Student: What is the target, and where is its site?

Tutor: It is a nuclear transport factor 2 family protein from Pseudomonadota, possibly just one domain. The site spans helices, strands and loops.

Student: Here is the target sequence: MSPNATWTEAAGFPYAGTYTSAEEIIANVFQRLATEWTDYQAKTHTFLADGNYVAAFGIYSGVYKITGKAMTASFAHLYRLEDGKIMTMEQYVDSASVMSALA

The starting antibody Fv is: VH: QVQLVQSGAEVKKPGSSVKVSCKASGYTFTDRALHWVRQAPGQGLEWMGVIYAANGKADYNQRFKGRVTITADESTSTAYMELSSLRSEDTAVYYCARLAVSPDEGDYWGQGTLVTVSS VL: DIVMTQTPLSLSVTPGQPASISCRSSRSLVTFYGIEYMHWYLQKPGQSPQLLIYKVSNRYIGVPDRFSGSGSGTDFTLKISRVEAEDVGVYYCSQIYEGTLTFGQGTKLEIK

Tutor: Numbering runs sequentially along each chain; residues marked VH or VL are the antibody's, and the rest are the target's. Every structure and effect here is predicted, and none is measured.

Student: In the model, does combining VH Asp31 to Asn, VH Ser102 to Val and VL Tyr33 to Arg tighten or loosen the complex?

Tutor: Neither; the modelled complex is about as stable, so the start remains the incumbent. VH Asn31 stays peripheral and VH Val102 gains packing on Ala103, but VL Arg33 gives up tyrosine's hydrogen bond to Tyr64 and its packing on Leu102. Gains and losses may cancel.

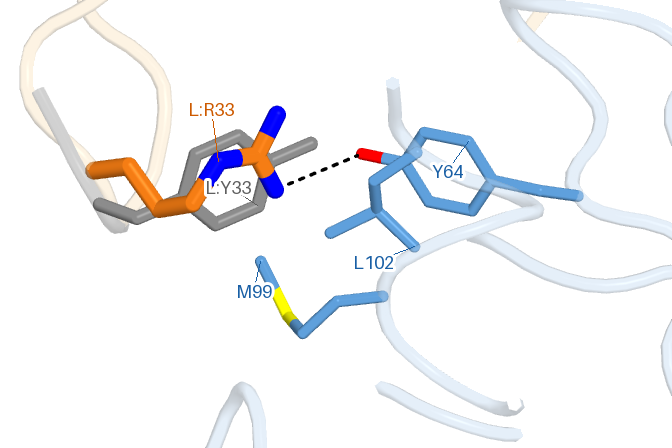
VL Tyr33 to Arg near Tyr64, Met99 and Leu102, with the old side chain gray, the new orange and target residues blue. These views use one predicted model apiece and draw its polar contacts as dashes; the text counts only contacts that most of the models share.

Student: Judge VH Tyr52 to Leu with VH Asn55 to Gln: does predicted binding drop?

Tutor: Yes, steeply, and no reliable pose emerges. VH Tyr52 rests against Thr38, Val63 and Lys65, while VH Asn55 only grazes the target. Leucine may be a poor replacement for that broad ring.

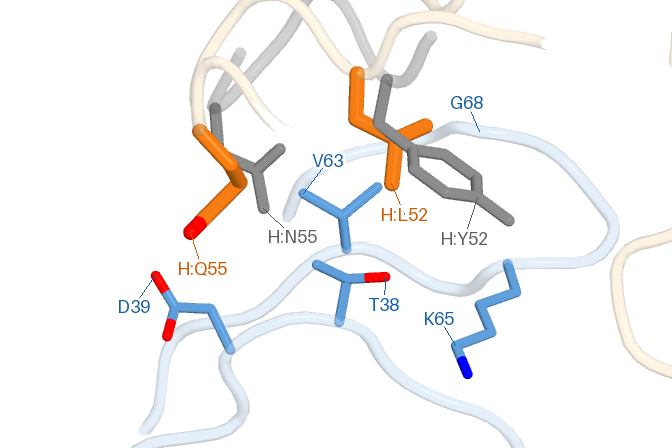
VH Tyr52 to Leu and VH Asn55 to Gln near Thr38, Asp39, Val63 and Lys65.

Student: I'm tempted to drop VH Tyr52 to Lys with VH Asn55 to Asp. Would I miss a better binder?

Tutor: No, drop it; predicted binding declines sharply, with no dependable pose. The ring is gone again, and like charges may clash: lysine near Lys65, aspartate near Asp39.

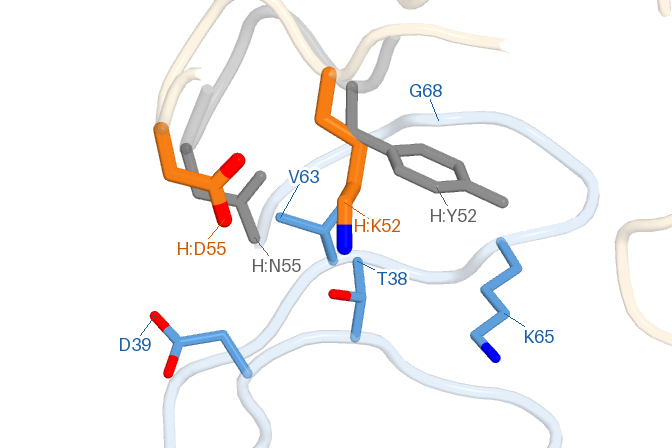
VH Tyr52 to Lys and VH Asn55 to Asp, laid onto the earlier pose, near Thr38, Asp39 and Lys65.

Student: Does VH Asp59 to Trp with VL Glu98 to Trp sacrifice binding strength?

Tutor: Yes, much predicted strength is sacrificed, and the pose is uncertain. VH Asp59 loses the charge for its salt bridge with Lys65, and tryptophan may be too bulky where VL Glu98 skims Thr35, Lys65 and Ile66.

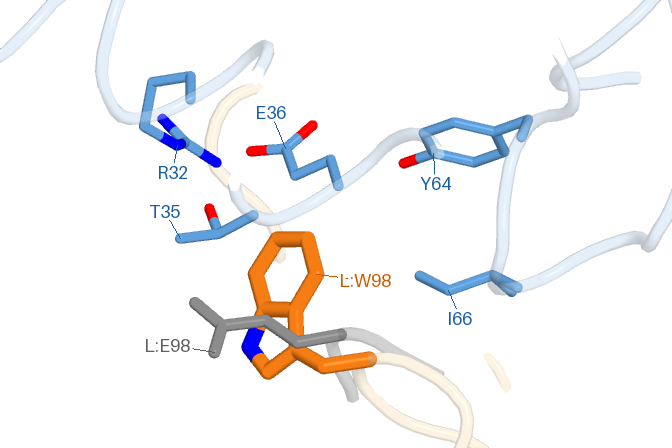
VL Glu98 to Trp near Thr35, Glu36 and Ile66.

Student: Does VH Tyr52 to Trp with VL Tyr33 to Phe tighten or loosen the modelled complex?

Tutor: It loosens it greatly in the model, leaving no trustworthy pose. Both positions stay aromatic, but VL Phe33 lacks the hydroxyl for bonding to Tyr64, and VH Trp52 is larger. This pair cannot separate their effects.

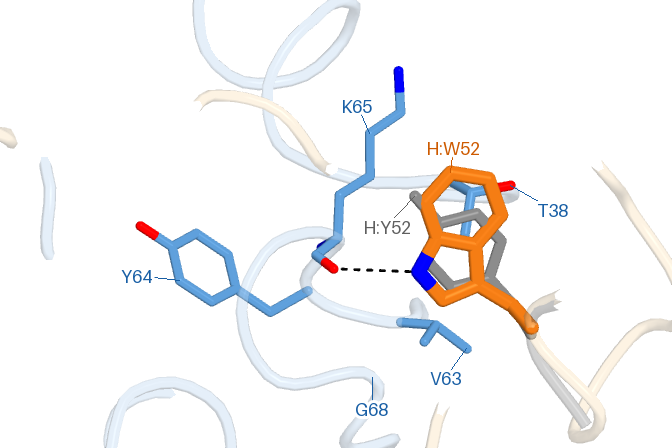
VH Tyr52 to Trp near Thr38, Val63 and Lys65.

Student: Judge VH Val101 to Phe with VL Phe32 to Ile: does binding drop?

Tutor: No, predicted binding climbs, and this becomes the incumbent. VH Phe101 reaches Ile66 as well as Thr67. VL Ile32 keeps Pro14 and Tyr15, trading Arg32 for Tyr64 and Leu102. VL Tyr33 now hydrogen-bonds to the backbone of Gly12 and Phe13 instead of Tyr64. Broader hydrophobic packing plausibly explains the gain.

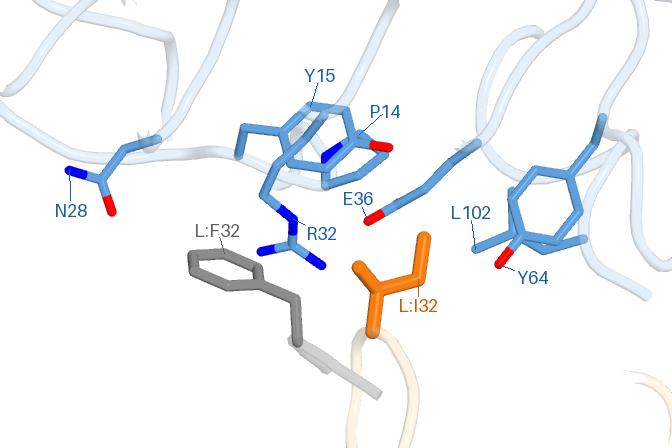
VL Phe32 to Ile near Pro14, Tyr15, Arg32, Tyr64 and Leu102.

Student: Would dropping VH Ala54 to Phe with VL Tyr33 to Phe mean missing a better binder?

Tutor: No, drop it; predicted binding declines. VH Phe54 gains packing on Val63 and Ala70. VL Phe33 still lies against Pro14, Met99 and Leu102 but loses the backbone hydrogen bonds, and VH Phe101 slips off Ile66. These losses seem to outweigh the gain.

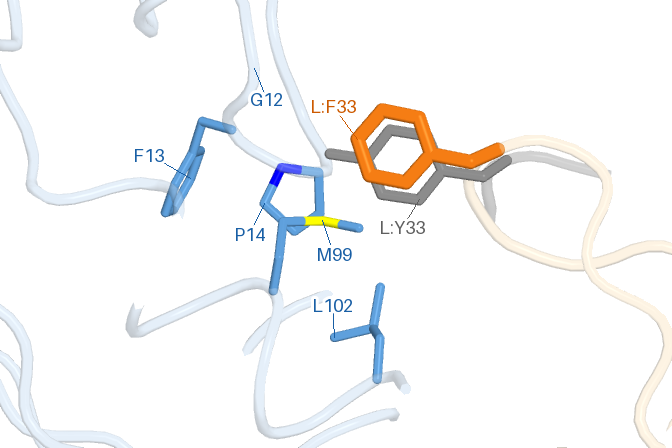
VL Tyr33 to Phe near Gly12, Phe13, Pro14 and Leu102.

Student: Do VH Asn55 to Tyr, VL Ile32 to Trp and VL Tyr33 to Thr together sacrifice strength?

Tutor: Yes, heavily, in a prediction with no settled pose. In the incumbent, VH Asn55 hydrogen-bonds to Thr38, which tyrosine may not manage. Tryptophan may crowd the patch VL Ile32 fills, and threonine probably cannot span Pro14, Met99 and Leu102.

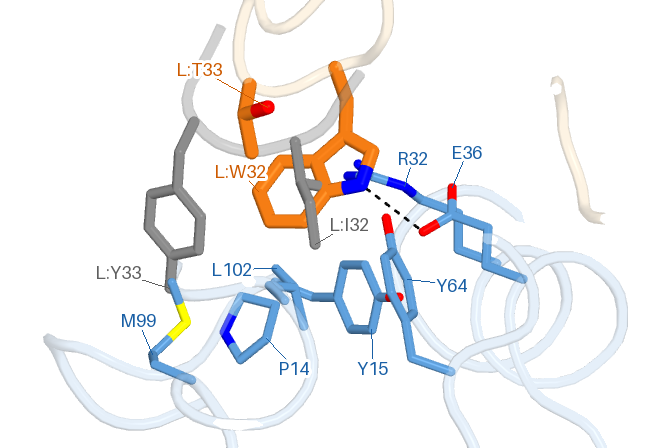
VL Ile32 to Trp and VL Tyr33 to Thr near Pro14, Tyr15, Met99 and Leu102.

Student: Does VH Ala33 to Ile with VH Phe101 to Gln tighten or loosen the complex?

Tutor: The modelled complex loosens severely, and its pose is unclear. Polar glutamine replaces the ring lying on Ile66 and Thr67, and isoleucine may not fit where VH Ala33 brushes Thr67 and Gly68.

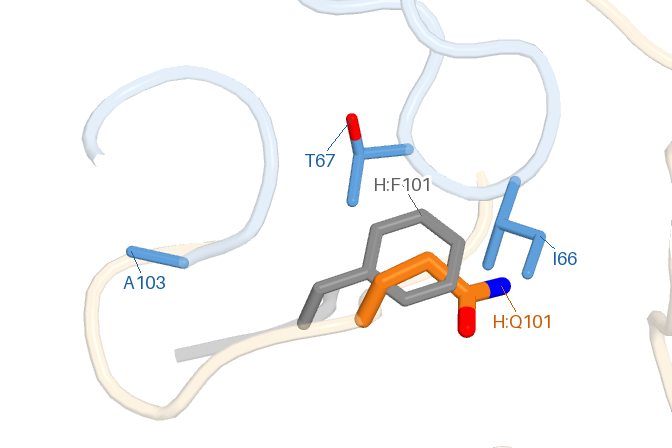
VH Phe101 to Gln near Ile66, Thr67 and Ala103.

Student: Judge VH Asp31 to Glu with VL Tyr37 to Glu: does binding drop?

Tutor: Yes, predicted binding plunges, without a reliable pose. VH Asp31 hardly meets the target, whereas VL Tyr37 packs against Ile66 and hydrogen-bonds to the Leu102 backbone. A charge on that hydrophobic surface is the likelier cause.

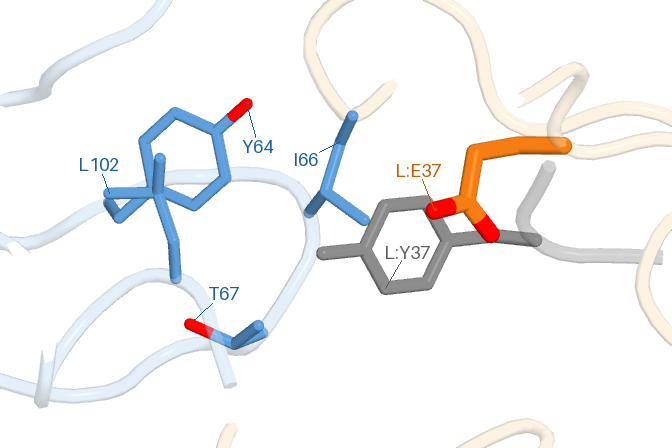
VL Tyr37 to Glu near Tyr64, Ile66 and Leu102.

Student: I'm tempted to drop VH Arg32 to Glu with VL Ile96 to Val. Would I miss a better binder?

Tutor: No, predicted binding declines a long way. VH Arg32 packs against Lys69 despite their like charges, and glutamate, though opposite in charge, makes only glancing contact. VL Val96 keeps Ile66, but VH Phe101 loses Ile66 and Thr67. Packing may matter more here than charge matching.

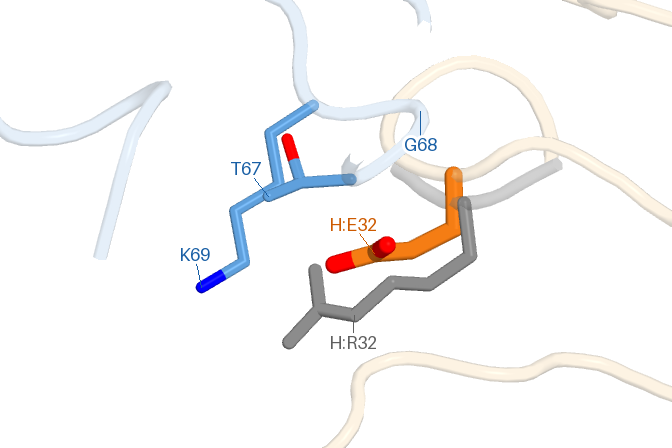
VH Arg32 to Glu near Thr67, Gly68 and Lys69.

Student: Do VH Phe101 to His, VH Glu105 to Gln and VL Gly99 to Asp sacrifice strength?

Tutor: Yes, predicted strength falls drastically, and no pose is convincing. Histidine is more polar than the ring on Ile66, glutamine cannot keep the salt bridge to Lys69, and aspartate adds bulk and charge near Lys65 and Ile66. Any could contribute.

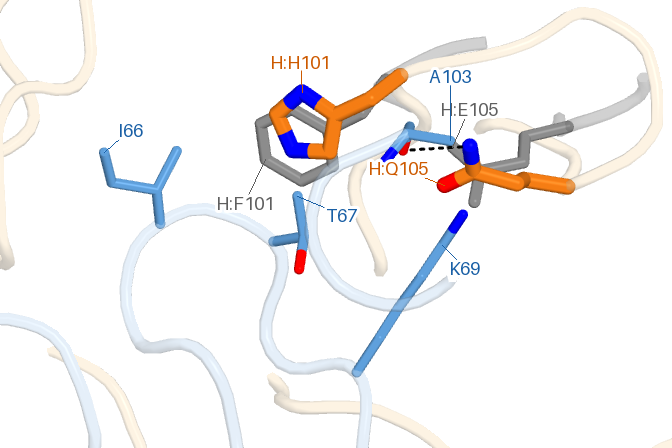
VH Phe101 to His and VH Glu105 to Gln near Ile66, Thr67 and Lys69.

Student: Do VH Asp31 to Glu, VH Tyr52 to Trp and VL Thr100 to Arg tighten or loosen the complex?

Tutor: They tighten the modelled complex, and all three enter the incumbent. VH Trp52 keeps Thr38 and Lys65, gives up Gly68 and adds a hydrogen bond to the Lys65 backbone; VH Asn55 gains one to Asp39. VH Glu31 stays marginal, and VL position 100 makes no lasting contact either way. Tryptophan is the plausible contributor, so its earlier poor showing may reflect its partner substitution or background.

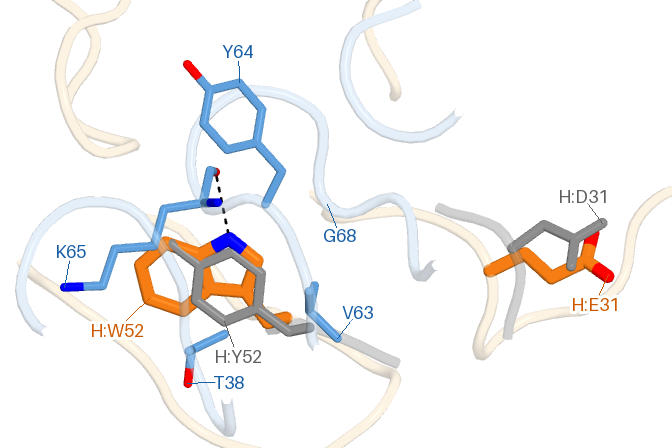
VH Tyr52 to Trp and VH Asp31 to Glu, with Thr38, Val63, Lys65 and Gly68.

Student: Judge VH Ala53 to Leu with VL Tyr97 to Leu: does binding drop?

Tutor: No, predicted binding climbs, giving a new incumbent. Their own contacts don't explain it: VH position 53 has no steady contact, and VL position 97 only brushes Ile66, before and after. The effect may be indirect, since VH Ala54 now packs against Val63 and VL Glu98 no longer sits close to the like-charged Glu36.

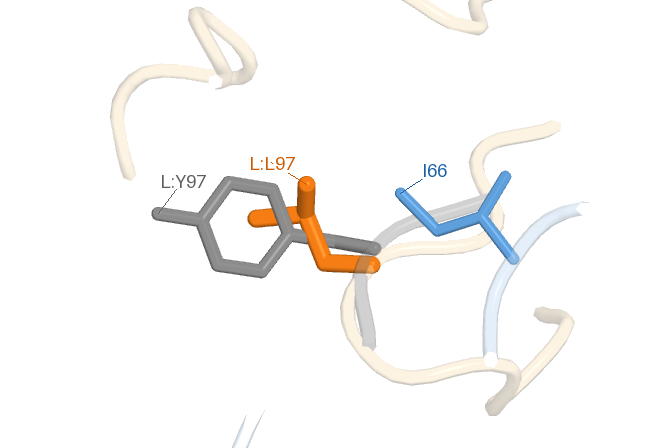
VL Tyr97 to Leu near Ile66.

Student: Would dropping the variant with VH Phe101 to Gly, VL Ile32 to Val and VL Ile35 to His cost me a better binder?

Tutor: No, predicted binding declines. VH Gly101 gives up the packing on Ile66 and Thr67, VL Val32 no longer reaches Tyr64, and VL His35 only skims Leu102, where isoleucine packs. All three thin the hydrophobic contact, which probably explains it.

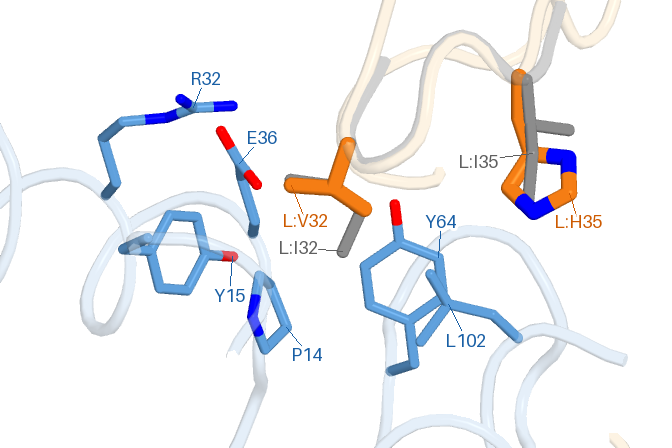
VL Ile32 to Val and VL Ile35 to His near Pro14, Tyr15, Tyr64 and Leu102.

Student: Does VL Tyr37 to Phe with VL Leu97 to Trp sacrifice strength?

Tutor: Yes, predicted strength is lost. VL Phe37 keeps Tyr64 and Ile66 but cannot hydrogen-bond to the Leu102 backbone. VL Trp97 finds no steady contact, and VL Ile35 comes off Leu102. The hydroxyl probably matters, though it is not tested alone.

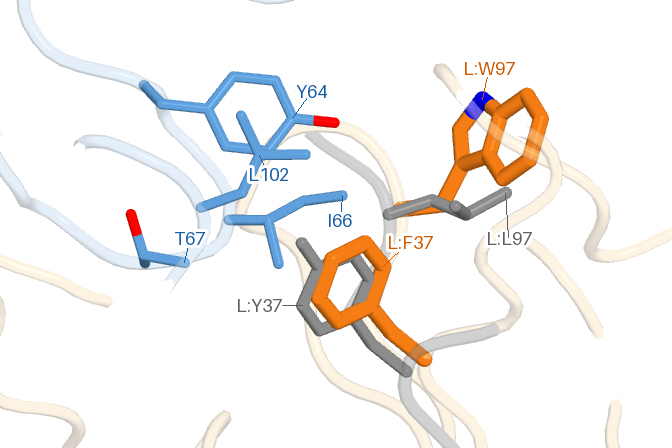
VL Tyr37 to Phe and VL Leu97 to Trp near Tyr64, Ile66 and Leu102.

Student: Does VH Trp52 to Tyr with VH Phe101 to Leu tighten or loosen the complex?

Tutor: It loosens the modelled complex. VH Tyr52 keeps the packing but loses the hydrogen bond to the Lys65 backbone. VH Leu101 holds Thr67 but trades Ile66 for Lys69 and Ala103. Either change could account for the decline.

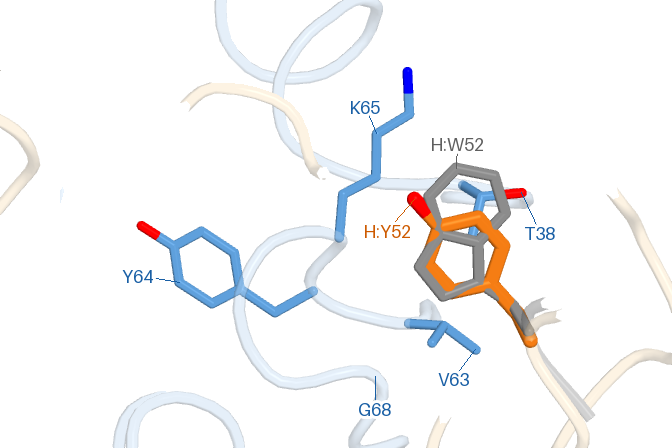
VH Trp52 to Tyr near Thr38, Val63, Lys65 and Gly68.

Student: Which design is best overall?

Tutor: The incumbent carrying VH Glu31, Trp52, Leu53 and Phe101 with VL Ile32, Leu97 and Arg100. It is predicted to bind far better than the start, with a confidently modelled interface: VH: QVQLVQSGAEVKKPGSSVKVSCKASGYTFTERALHWVRQAPGQGLEWMGVIWLANGKADYNQRFKGRVTITADESTSTAYMELSSLRSEDTAVYYCARLAFSPDEGDYWGQGTLVTVSS VL: DIVMTQTPLSLSVTPGQPASISCRSSRSLVTIYGIEYMHWYLQKPGQSPQLLIYKVSNRYIGVPDRFSGSGSGTDFTLKISRVEAEDVGVYYCSQILEGRLTFGQGTKLEIK

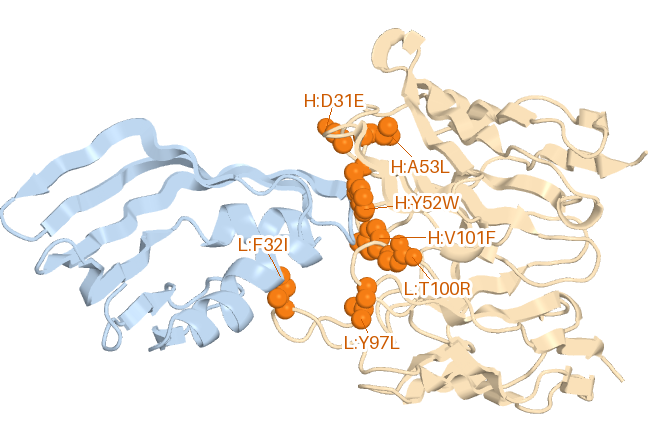
The whole final complex, target pale blue and binder pale orange, with side chains that differ from the start as orange spheres.

Student: So what does this target want from a binder?

Tutor: The predictions favor aromatic packing backed by hydrogen bonds to the target's backbone: VH Trp52 at Lys65, VL Tyr33 at Gly12 and VL Tyr37 at Leu102. They favor hydrophobic cover from VH Phe101 on Ile66 and Thr67, VL Ile32 among Pro14, Tyr15, Tyr64 and Leu102, and VL Ile35 on Leu102. Among polar residues, the favored design keeps VH Asn55 bonded to Thr38, VH Arg32 against Lys69, and salt bridges from VH Lys57 to Asp39 and VH Glu105 to Lys69.

Because substitutions come in groups, individual credit is inferred. Still, the predictions argue against losing the ring at VH position 52, making VH position 101 small or polar, removing those tyrosine hydroxyls, or placing charge at VL position 37 beside Ile66.